# Fitting a minibinder to the helical face of a hemerythrin domain

The target is a hemerythrin HHE cation binding domain protein from Methylophaga, possibly one domain of a longer chain. The site is a mostly helical surface, rich in acidic side chains, with hydrophobic, aromatic and basic ones among them.

Target sequence: MTDSKIKHSDAITFLKKEHREVEEAFAQYEELGPKAYVGKKKLADKICAELIVHTQLEEEIIYPAFLEKISGQKDLIDEAQVEHDGAKTLIEEIQQMQADEELFDAKVKVLSEYIEHHVEEEEKEMFPLMKKSSLDLLLLGEKLTERKQQLSRS

Starting minibinder, 66 residues: RSSEEREERRFALSIEYLIEQVRRNPGRHAKFYLPIAAALVARRFPRDPGLAIRYLDEIVRRIAAR

Co-folded model of the target and the binder:
């Protein structure tokens, strides 16, 4: 277990990679034809499931570590949590729908804009503060990797 | 049935959803959902900022009219 040859990303690289992956998945959704209901539902459910895991990783590992080491920034985490709660509500609504329902595409579009806004705020505000801090970004990245593996078993 | 008509419908329904979320809890939801509405409008009218601004004004009026 001592072998440091297994490379893992630091926390910021890990999270940015996930952000790019979900942005690509939303772009793939936009490429689906207007009546590709089976593909739309499958892709939307995959996106929703991945977002649930992503937000859980941030809430369990990143936000607590941030609050512990970075003083005076509680408002930033409080706003991120409100954003996560809003996203989870919308995700649950999408998961309960079929892709041929009138509001389905609209809700997926709102979710994509929601995630883009949230991602922009994390990368513009939170990540620079983490880089300047005493946070052990490599250790956090290891924790994110391990926890994601646990959450992805089904 | 045209792709343009579906895109307009999707945009309109997205805006209606956002208006409803803000109206349900205006103090808590406005800070979060209004920027998203602005992003949707800006992307819908990328070459017509005057129209985008008028659309945003209408959204704000509809939220305030509760």
């Amino acid at each position: 277990m001592t072998d440091s040859k297994i490379k893992h990303s630091d926390a910021i690289t890990f999270l940015k990679k996930e952000h790019r992956e979900v942005e690509e998945a939303f772009a793939q959704y936009e490429e689906l034809g207007p009546k590709a209901y089976v593909g739309k539902k499958k892709l939307a459910d995959k996106i929703c499931a991945e977002l649930i895991v992503h937000t859980q990783l941030e809430e369990e590992i990143i936000y607590p570590a941030f609050l512990e080491k970075i003083s005076g920034q509680k408002d930033l985490i409080d706003e991120a949590q409100v954003e996560h709660d809003g996203a989870k509500t919308l995700i649950e609504e999408i998961q309960q729908m079929q892709a041929d329902e009138e509001l389905f595409d609209a809700k997926v579009k709102v979710l994509s804009e929601y995630i883009e806004h949230h991602v922009e705020e994390e990368e513009k505000e939170m990540f620079p503060l983490m880089k300047k801090s005493s946070l052990d970004l490599l250790l956090l990245g290891e924790k994110l990797t391990e926890r994601k593996q646990q959450l992805s078993r089904s | 049935r045209s792709s343009e008509e579906r895109e307009e419908r999707r945009f309109a329904l997205s805006i209606e959803y956002l208006i409803e979320q803000v109206r349900r809890n205006p103090g808590r939801h406005a800070k979060f959902y209004l920027p998203i509405a602005a992003a949707l409008v800006a992307r819908r009218f990328p070459r017509d900022p005057g129209l985008a601004i008028r659309y945003l004004d209408e959204i704000v009026r509809r939220i305030a009219a509760r």

All the structures and binding outcomes here are computed, and none comes from an experiment. Each mutant is built on the best design so far, called the template, and compared with it. Mutations are always in the binder.

## The binder's helices and loops

The starting design is the first template. The model cannot place it on the target with confidence, so its residues have no dependable contacts to describe.

The first mutant combines Phe32Tyr and Leu40Gly, both in the binder's second helix. It ranks lower, and its placement stays uncertain. Glycine removes a hydrophobic side chain and tends to loosen helices, but its effect cannot be separated from the tyrosine's.

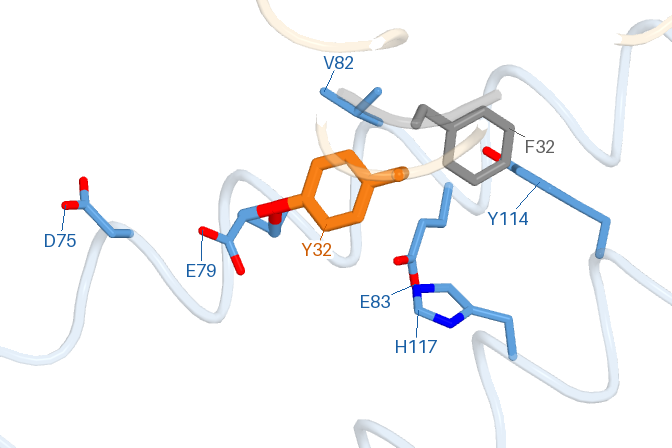
Phe32Tyr near target Val82, Glu83, Tyr114 and His117, with the old side chain gray, the new one orange and target residues blue. These views use one predicted model apiece and draw its polar contacts as dashes; the text counts only contacts that most of the models share.

Arg1Met replaces the charged residue at the binder's flexible N-terminus with a nonpolar one. The ranking is essentially unchanged and no reliable pose emerges, so the starting design remains the template.

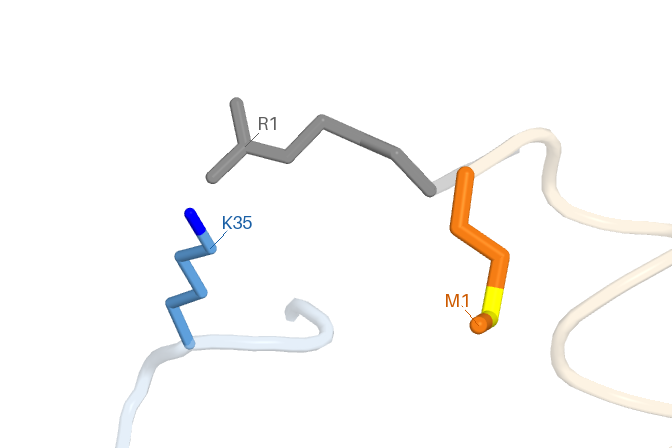
Arg1Met, with target Lys35.

The next mutant pairs Ser14Lys in the first helix with Phe32His in the second. The modelled interaction gets weaker, still without a settled pose. One mutation adds length and charge and the other makes a ring more polar, and either could be responsible.

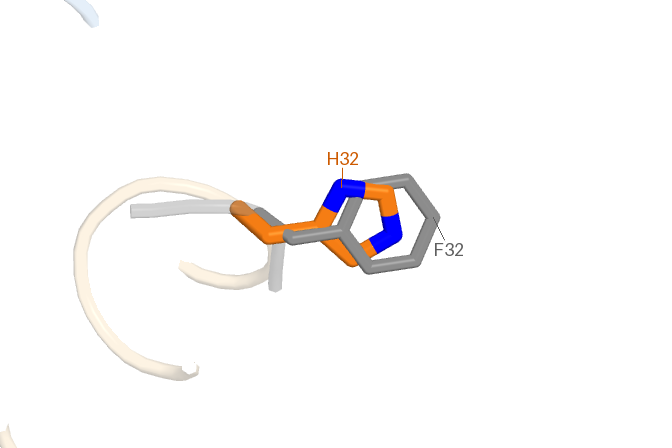
Phe32His, with the old binder laid onto the new pose and no target residue close enough to draw.

Leu40His puts a polar ring in place of a hydrophobic side chain on the second helix. This mutant ranks below the template and has no trustworthy placement. Since it is a single mutation, it suggests that position 40 prefers leucine's nonpolar character or its shape.

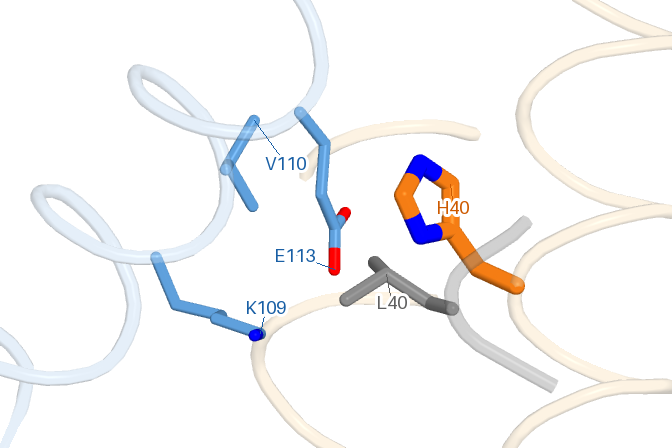
Leu40His beside target Lys109, Val110 and Glu113.

Phe32Met trades the aromatic ring for a flexible, still hydrophobic chain. The rank holds about level. The model does now place the binder, with Met32 against the target's Val82 and Gly86, plausible partners for a nonpolar side chain. Without a gain in rank, the mutation is not carried forward.

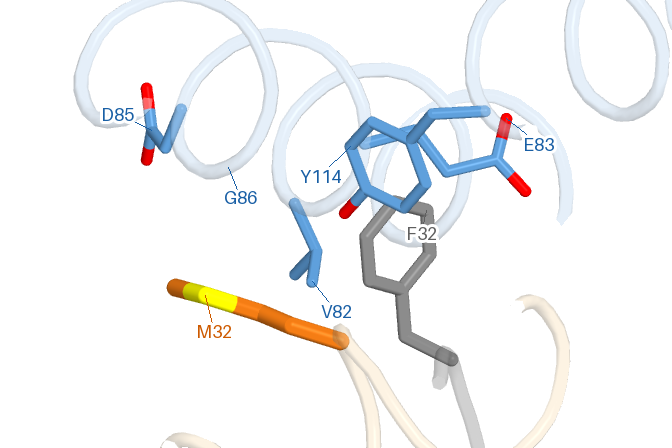
Phe32Met among target Val82, Glu83, Asp85, Gly86 and Tyr114.

Tyr17Phe removes just a hydroxyl from the first helix. The predicted interaction weakens, and the pose is unresolved. The hydroxyl may supply a useful hydrogen bond, though this mutant offers no contacts to confirm that.

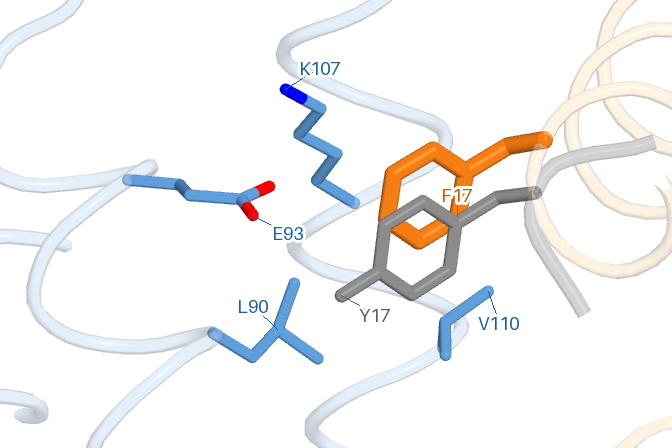
Tyr17Phe with target Leu90, Glu93, Lys107 and Val110.

Pro46Arg puts a flexible, positive residue into the loop after the second helix. It makes no real difference to the ranking, and the binder's position is still in doubt. The template stays as it is.

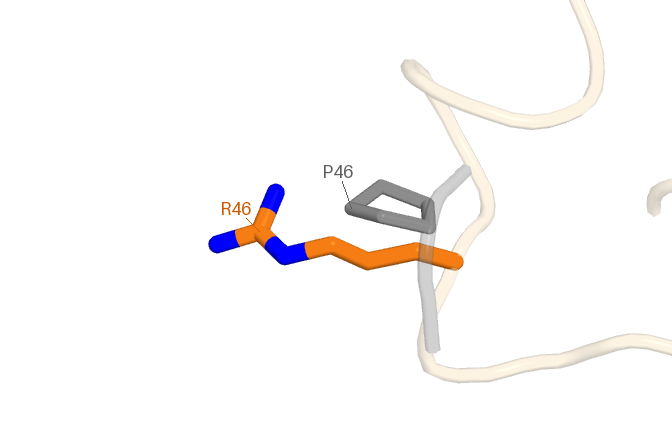
Pro46Arg, with no target residue near enough to be drawn.

## Along the second helix

Phe32Tyr now comes together with Ala39Arg, two turns further along the same helix. The modelled interaction gets stronger, and this double mutant becomes the template. It has a defined pose, in which Tyr32 rests on the target's Val82. Arg39 forms salt bridges with the target's Glu113, Glu116 and Glu120 and lies against Glu116 and His117. A long, positive side chain suits this acidic cluster, which alanine could neither reach far into nor neutralize. That makes Arg39 an attractive explanation, although the comparison does not isolate it.

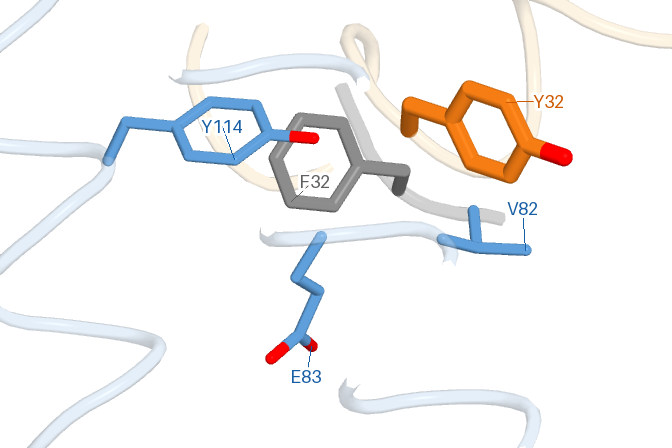
Phe32Tyr next to target Val82, Glu83 and Tyr114.

Arg43Pro changes the residue one turn beyond Arg39. In the template, Arg43 leans on the target's Glu113 and makes salt bridges with Glu113 and Glu116. The mutant ranks about the same and is not adopted. Pro43 keeps no persistent contact with the target, so those salt bridges appear dispensable. Perhaps Arg39 already serves the same glutamates, and a proline so near the end of the helix disturbs little.

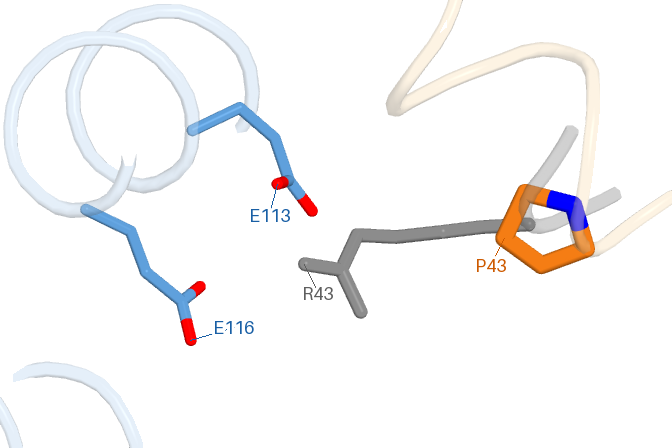
Arg43Pro facing target Glu113 and Glu116.

Leu40Ala shortens a side chain that sits against the target's Lys109 and Glu113. The modelled interaction becomes much weaker, and the model can no longer place the binder reliably. Lysine and glutamate have hydrocarbon stems beneath their charged tips, and leucine probably covers these in a way alanine cannot. The earlier histidine and glycine mutants fit that reading.

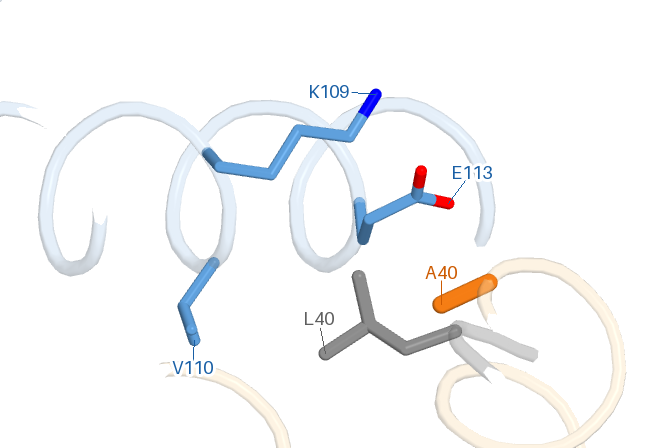
Leu40Ala with target Lys109, Val110 and Glu113.

## The surface across both helices

Leu18Pro alters a first-helix residue that touches the target's Val110. The mutant ranks far lower and loses its defined pose. Proline takes away a good hydrophobic partner for valine, and it also lacks the backbone NH needed for a helical hydrogen bond. The damage could come from the lost contact, a distorted helix or both.

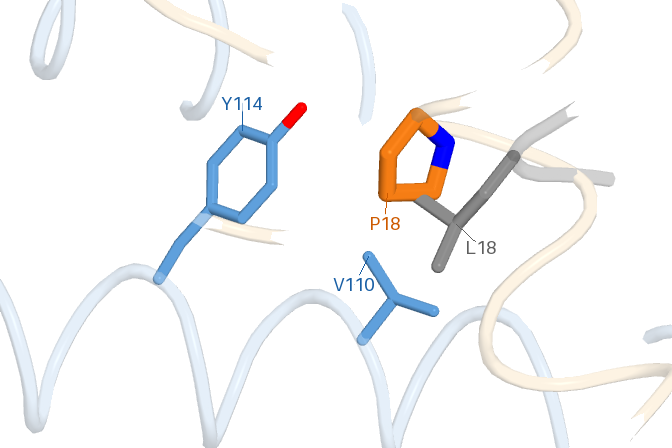
Leu18Pro near target Val110 and Tyr114.

Pro35Arg replaces a proline within the second helix that has no lasting contact with the target. Here the modelled interaction gets much stronger, and the mutant takes over as template. Arg35 lies against the target's His117. Other contacts appear too: binder Leu18 reaches target Tyr114, while binder Arg28 and His29 meet target Val82. Such scattered gains suggest that removing the proline lets the helix seat itself better. Extra positive charge near an acidic surface may also help.

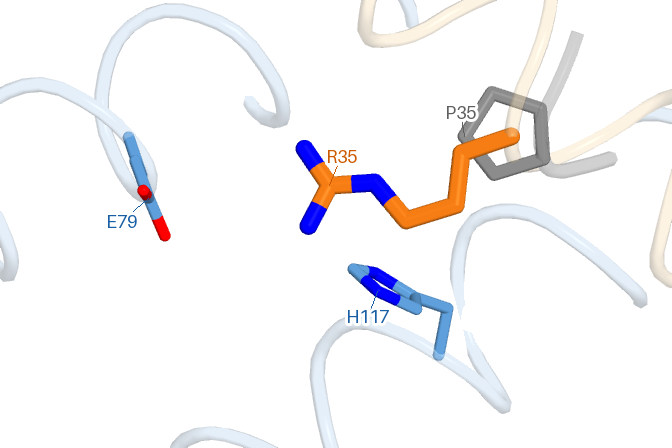
Pro35Arg with target Glu79 and His117.

Tyr33Phe and Arg39Trp are tested together. The binder's Tyr33 contacts target Gly86 and Tyr114, while its Arg39 pairs with Glu113 and Glu120 and touches His117. The rank drops steeply, and no dependable pose remains. A bulky, neutral tryptophan cannot replace salt bridges, which is a likely cause, but the missing hydroxyl at position 33 may contribute.

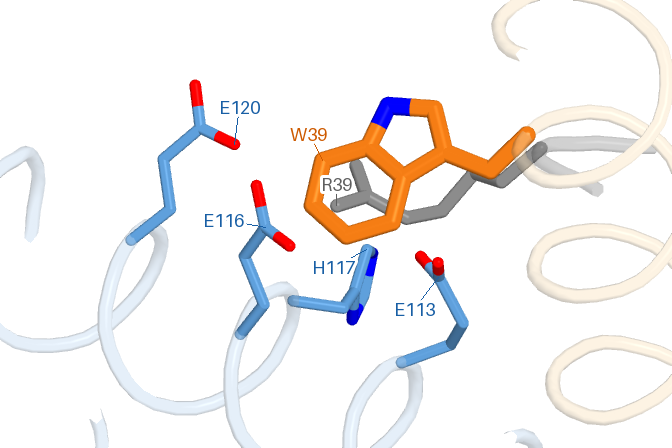
Arg39Trp amid target Glu113, Glu116, His117 and Glu120.

Tyr32Phe restores the original residue at a position that now touches the target's Val82, Glu83, Tyr114 and His117. This mutant ranks higher and is the new template. Phe32 keeps the same neighbors, so perhaps this partly enclosed spot simply suits a ring with no hydroxyl to accommodate.

The surrounding contacts shift as well. Binder Lys31 gains a salt bridge with target Glu79, and Arg39 settles against Glu116, while Tyr33 leaves Gly86 and Arg35 largely withdraws from His117. The result also supports Arg39 as the useful half of the earlier pairing with Phe32Tyr.

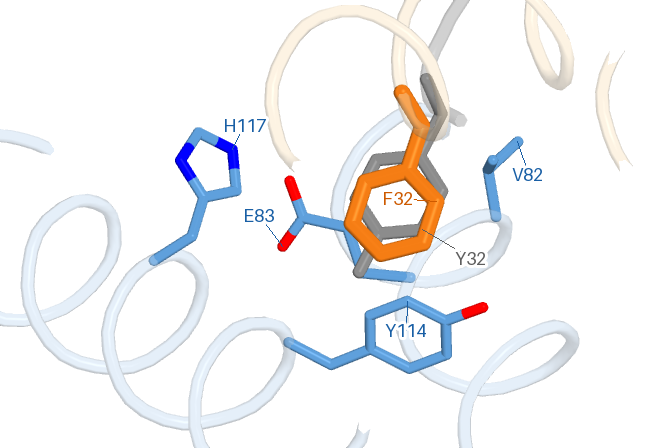
Tyr32Phe surrounded by target Val82, Glu83, Tyr114 and His117.

## The start and middle of the second helix

Arg28Met changes a residue that forms a salt bridge with the target's Asp75 and rests against Val82. The predicted interaction is about as strong as before, so the template keeps its arginine. Met28 gives up the salt bridge but lies along the target's Asp78, Glu79 and Val82. The added packing may offset the lost charge pair, or that pair may have been worth little.

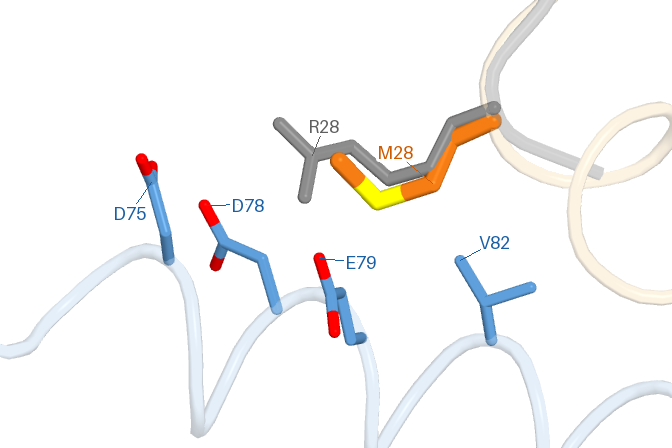
Arg28Met alongside target Asp75, Asp78, Glu79 and Val82.

Ser14Ile and Ile36Lys change one position in each helix. Binder Ser14 hydrogen bonds to the backbone of target Ala106, and binder Ile36 nestles against Glu113, Tyr114 and His117. Together the mutations make the modelled interaction far weaker and leave the pose uncertain. Isoleucine at 14 cannot make the side-chain hydrogen bond and may crowd the target's backbone. Lysine at 36 brings a charge into a spot that seems suited to hydrophobic packing. Either could account for the loss.

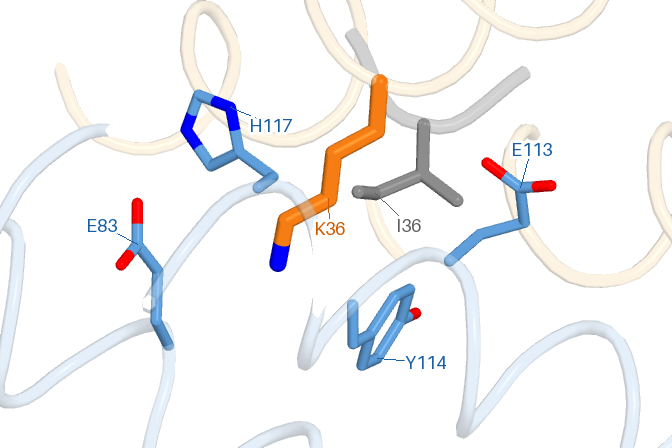
Ile36Lys near target Glu83, Glu113, Tyr114 and His117.

Another mutant combines Phe32Tyr with Arg35Tyr. In the template, Phe32 contacts the target's Val82, Glu83, Tyr114 and His117, whereas Arg35 only grazes Glu79 and His117. The pair ranks far below the template, although the binder still has a defined pose. Tyr35 lies against His117, Tyr32 loses Val82, and Arg39 no longer rests on Glu116.

Tyrosine at 32 has already fared worse than phenylalanine. The larger drop here may reflect crowding between the new rings or the loss of Arg35's charge, but these small contact changes do not fully explain it.

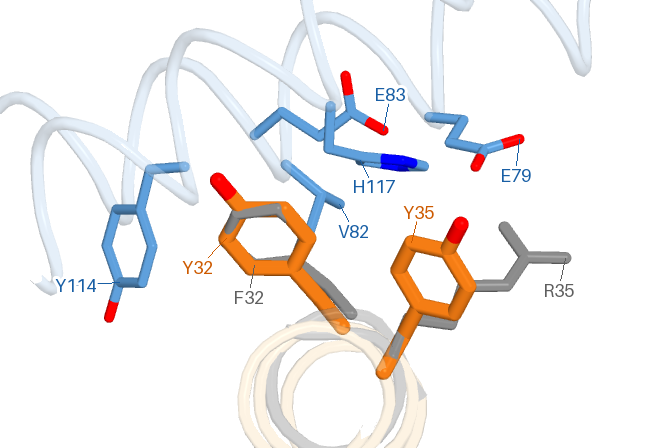
Phe32Tyr and Arg35Tyr with target Glu79, Val82, Glu83, Tyr114 and His117.

His29Lys swaps a ring that touches the target's Val82 for a long, positive chain. The ranking hardly moves, and the mutation is not kept. Lys29 maintains the Val82 contact, presumably through its hydrocarbon stem. Binder Lys31 loses its salt bridge with target Glu79, at no evident net cost.

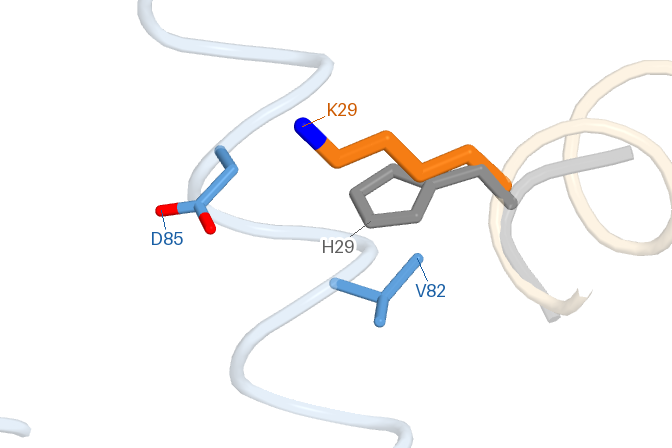
His29Lys beside target Val82 and Asp85.

## The whole interface

The best design is the template that came from Tyr32Phe. It differs from the start only by Pro35Arg and Ala39Arg, yet it ranks far higher and has a confidently predicted interface.

Final sequence: RSSEEREERRFALSIEYLIEQVRRNPGRHAKFYLRIAARLVARRFPRDPGLAIRYLDEIVRRIAAR

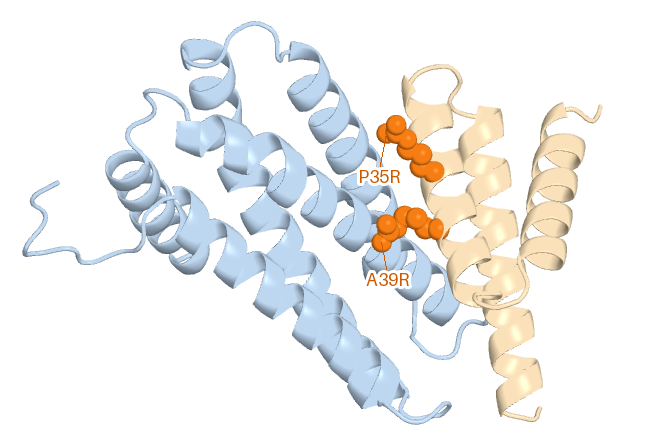
The final complex, with the target pale blue, the binder pale orange and the side chains that differ from the start as orange spheres.

## What this target wants from a binder

The predictions favor a hydrophobic center spread over two helices. On the binder's second helix, that means phenylalanine at 32 among the target's Val82, Glu83, Tyr114 and His117, and leucine at 40 against Lys109 and Glu113. Ile36 sits between them and Tyr33 touches Tyr114, though neither is tested alone.

On the first helix, the predictions favor keeping Leu18 against the target's Val110 and Tyr114. They also favor tyrosine at 17: in the final model its ring contacts Leu90, Lys107 and Val110, and it hydrogen bonds to Glu93, which may explain why phenylalanine falls short. Ser14 offers a small hydrogen-bonding group to the backbone of Ala106, and both mutants that replace it rank lower, each with a second mutation present.

Beside this center, the models favor arginine at 39, facing the target's Glu113, Glu116 and Glu120, and arginine in place of proline at 35. Not every salt bridge counts equally, since those of binder Arg28, Lys31 and Arg43 can each disappear with little change in rank. Binder Arg9 and Arg10 also pair with the target's Glu102 and Glu30, respectively, but their value is untested.

The predictions argue against proline at 18 or 35, a smaller or more polar residue at 40, and an added hydroxyl at 32. More tentatively, because the evidence comes from double mutants, they discourage a charge at 36 and aromatic rings in place of the arginines at 35 and 39.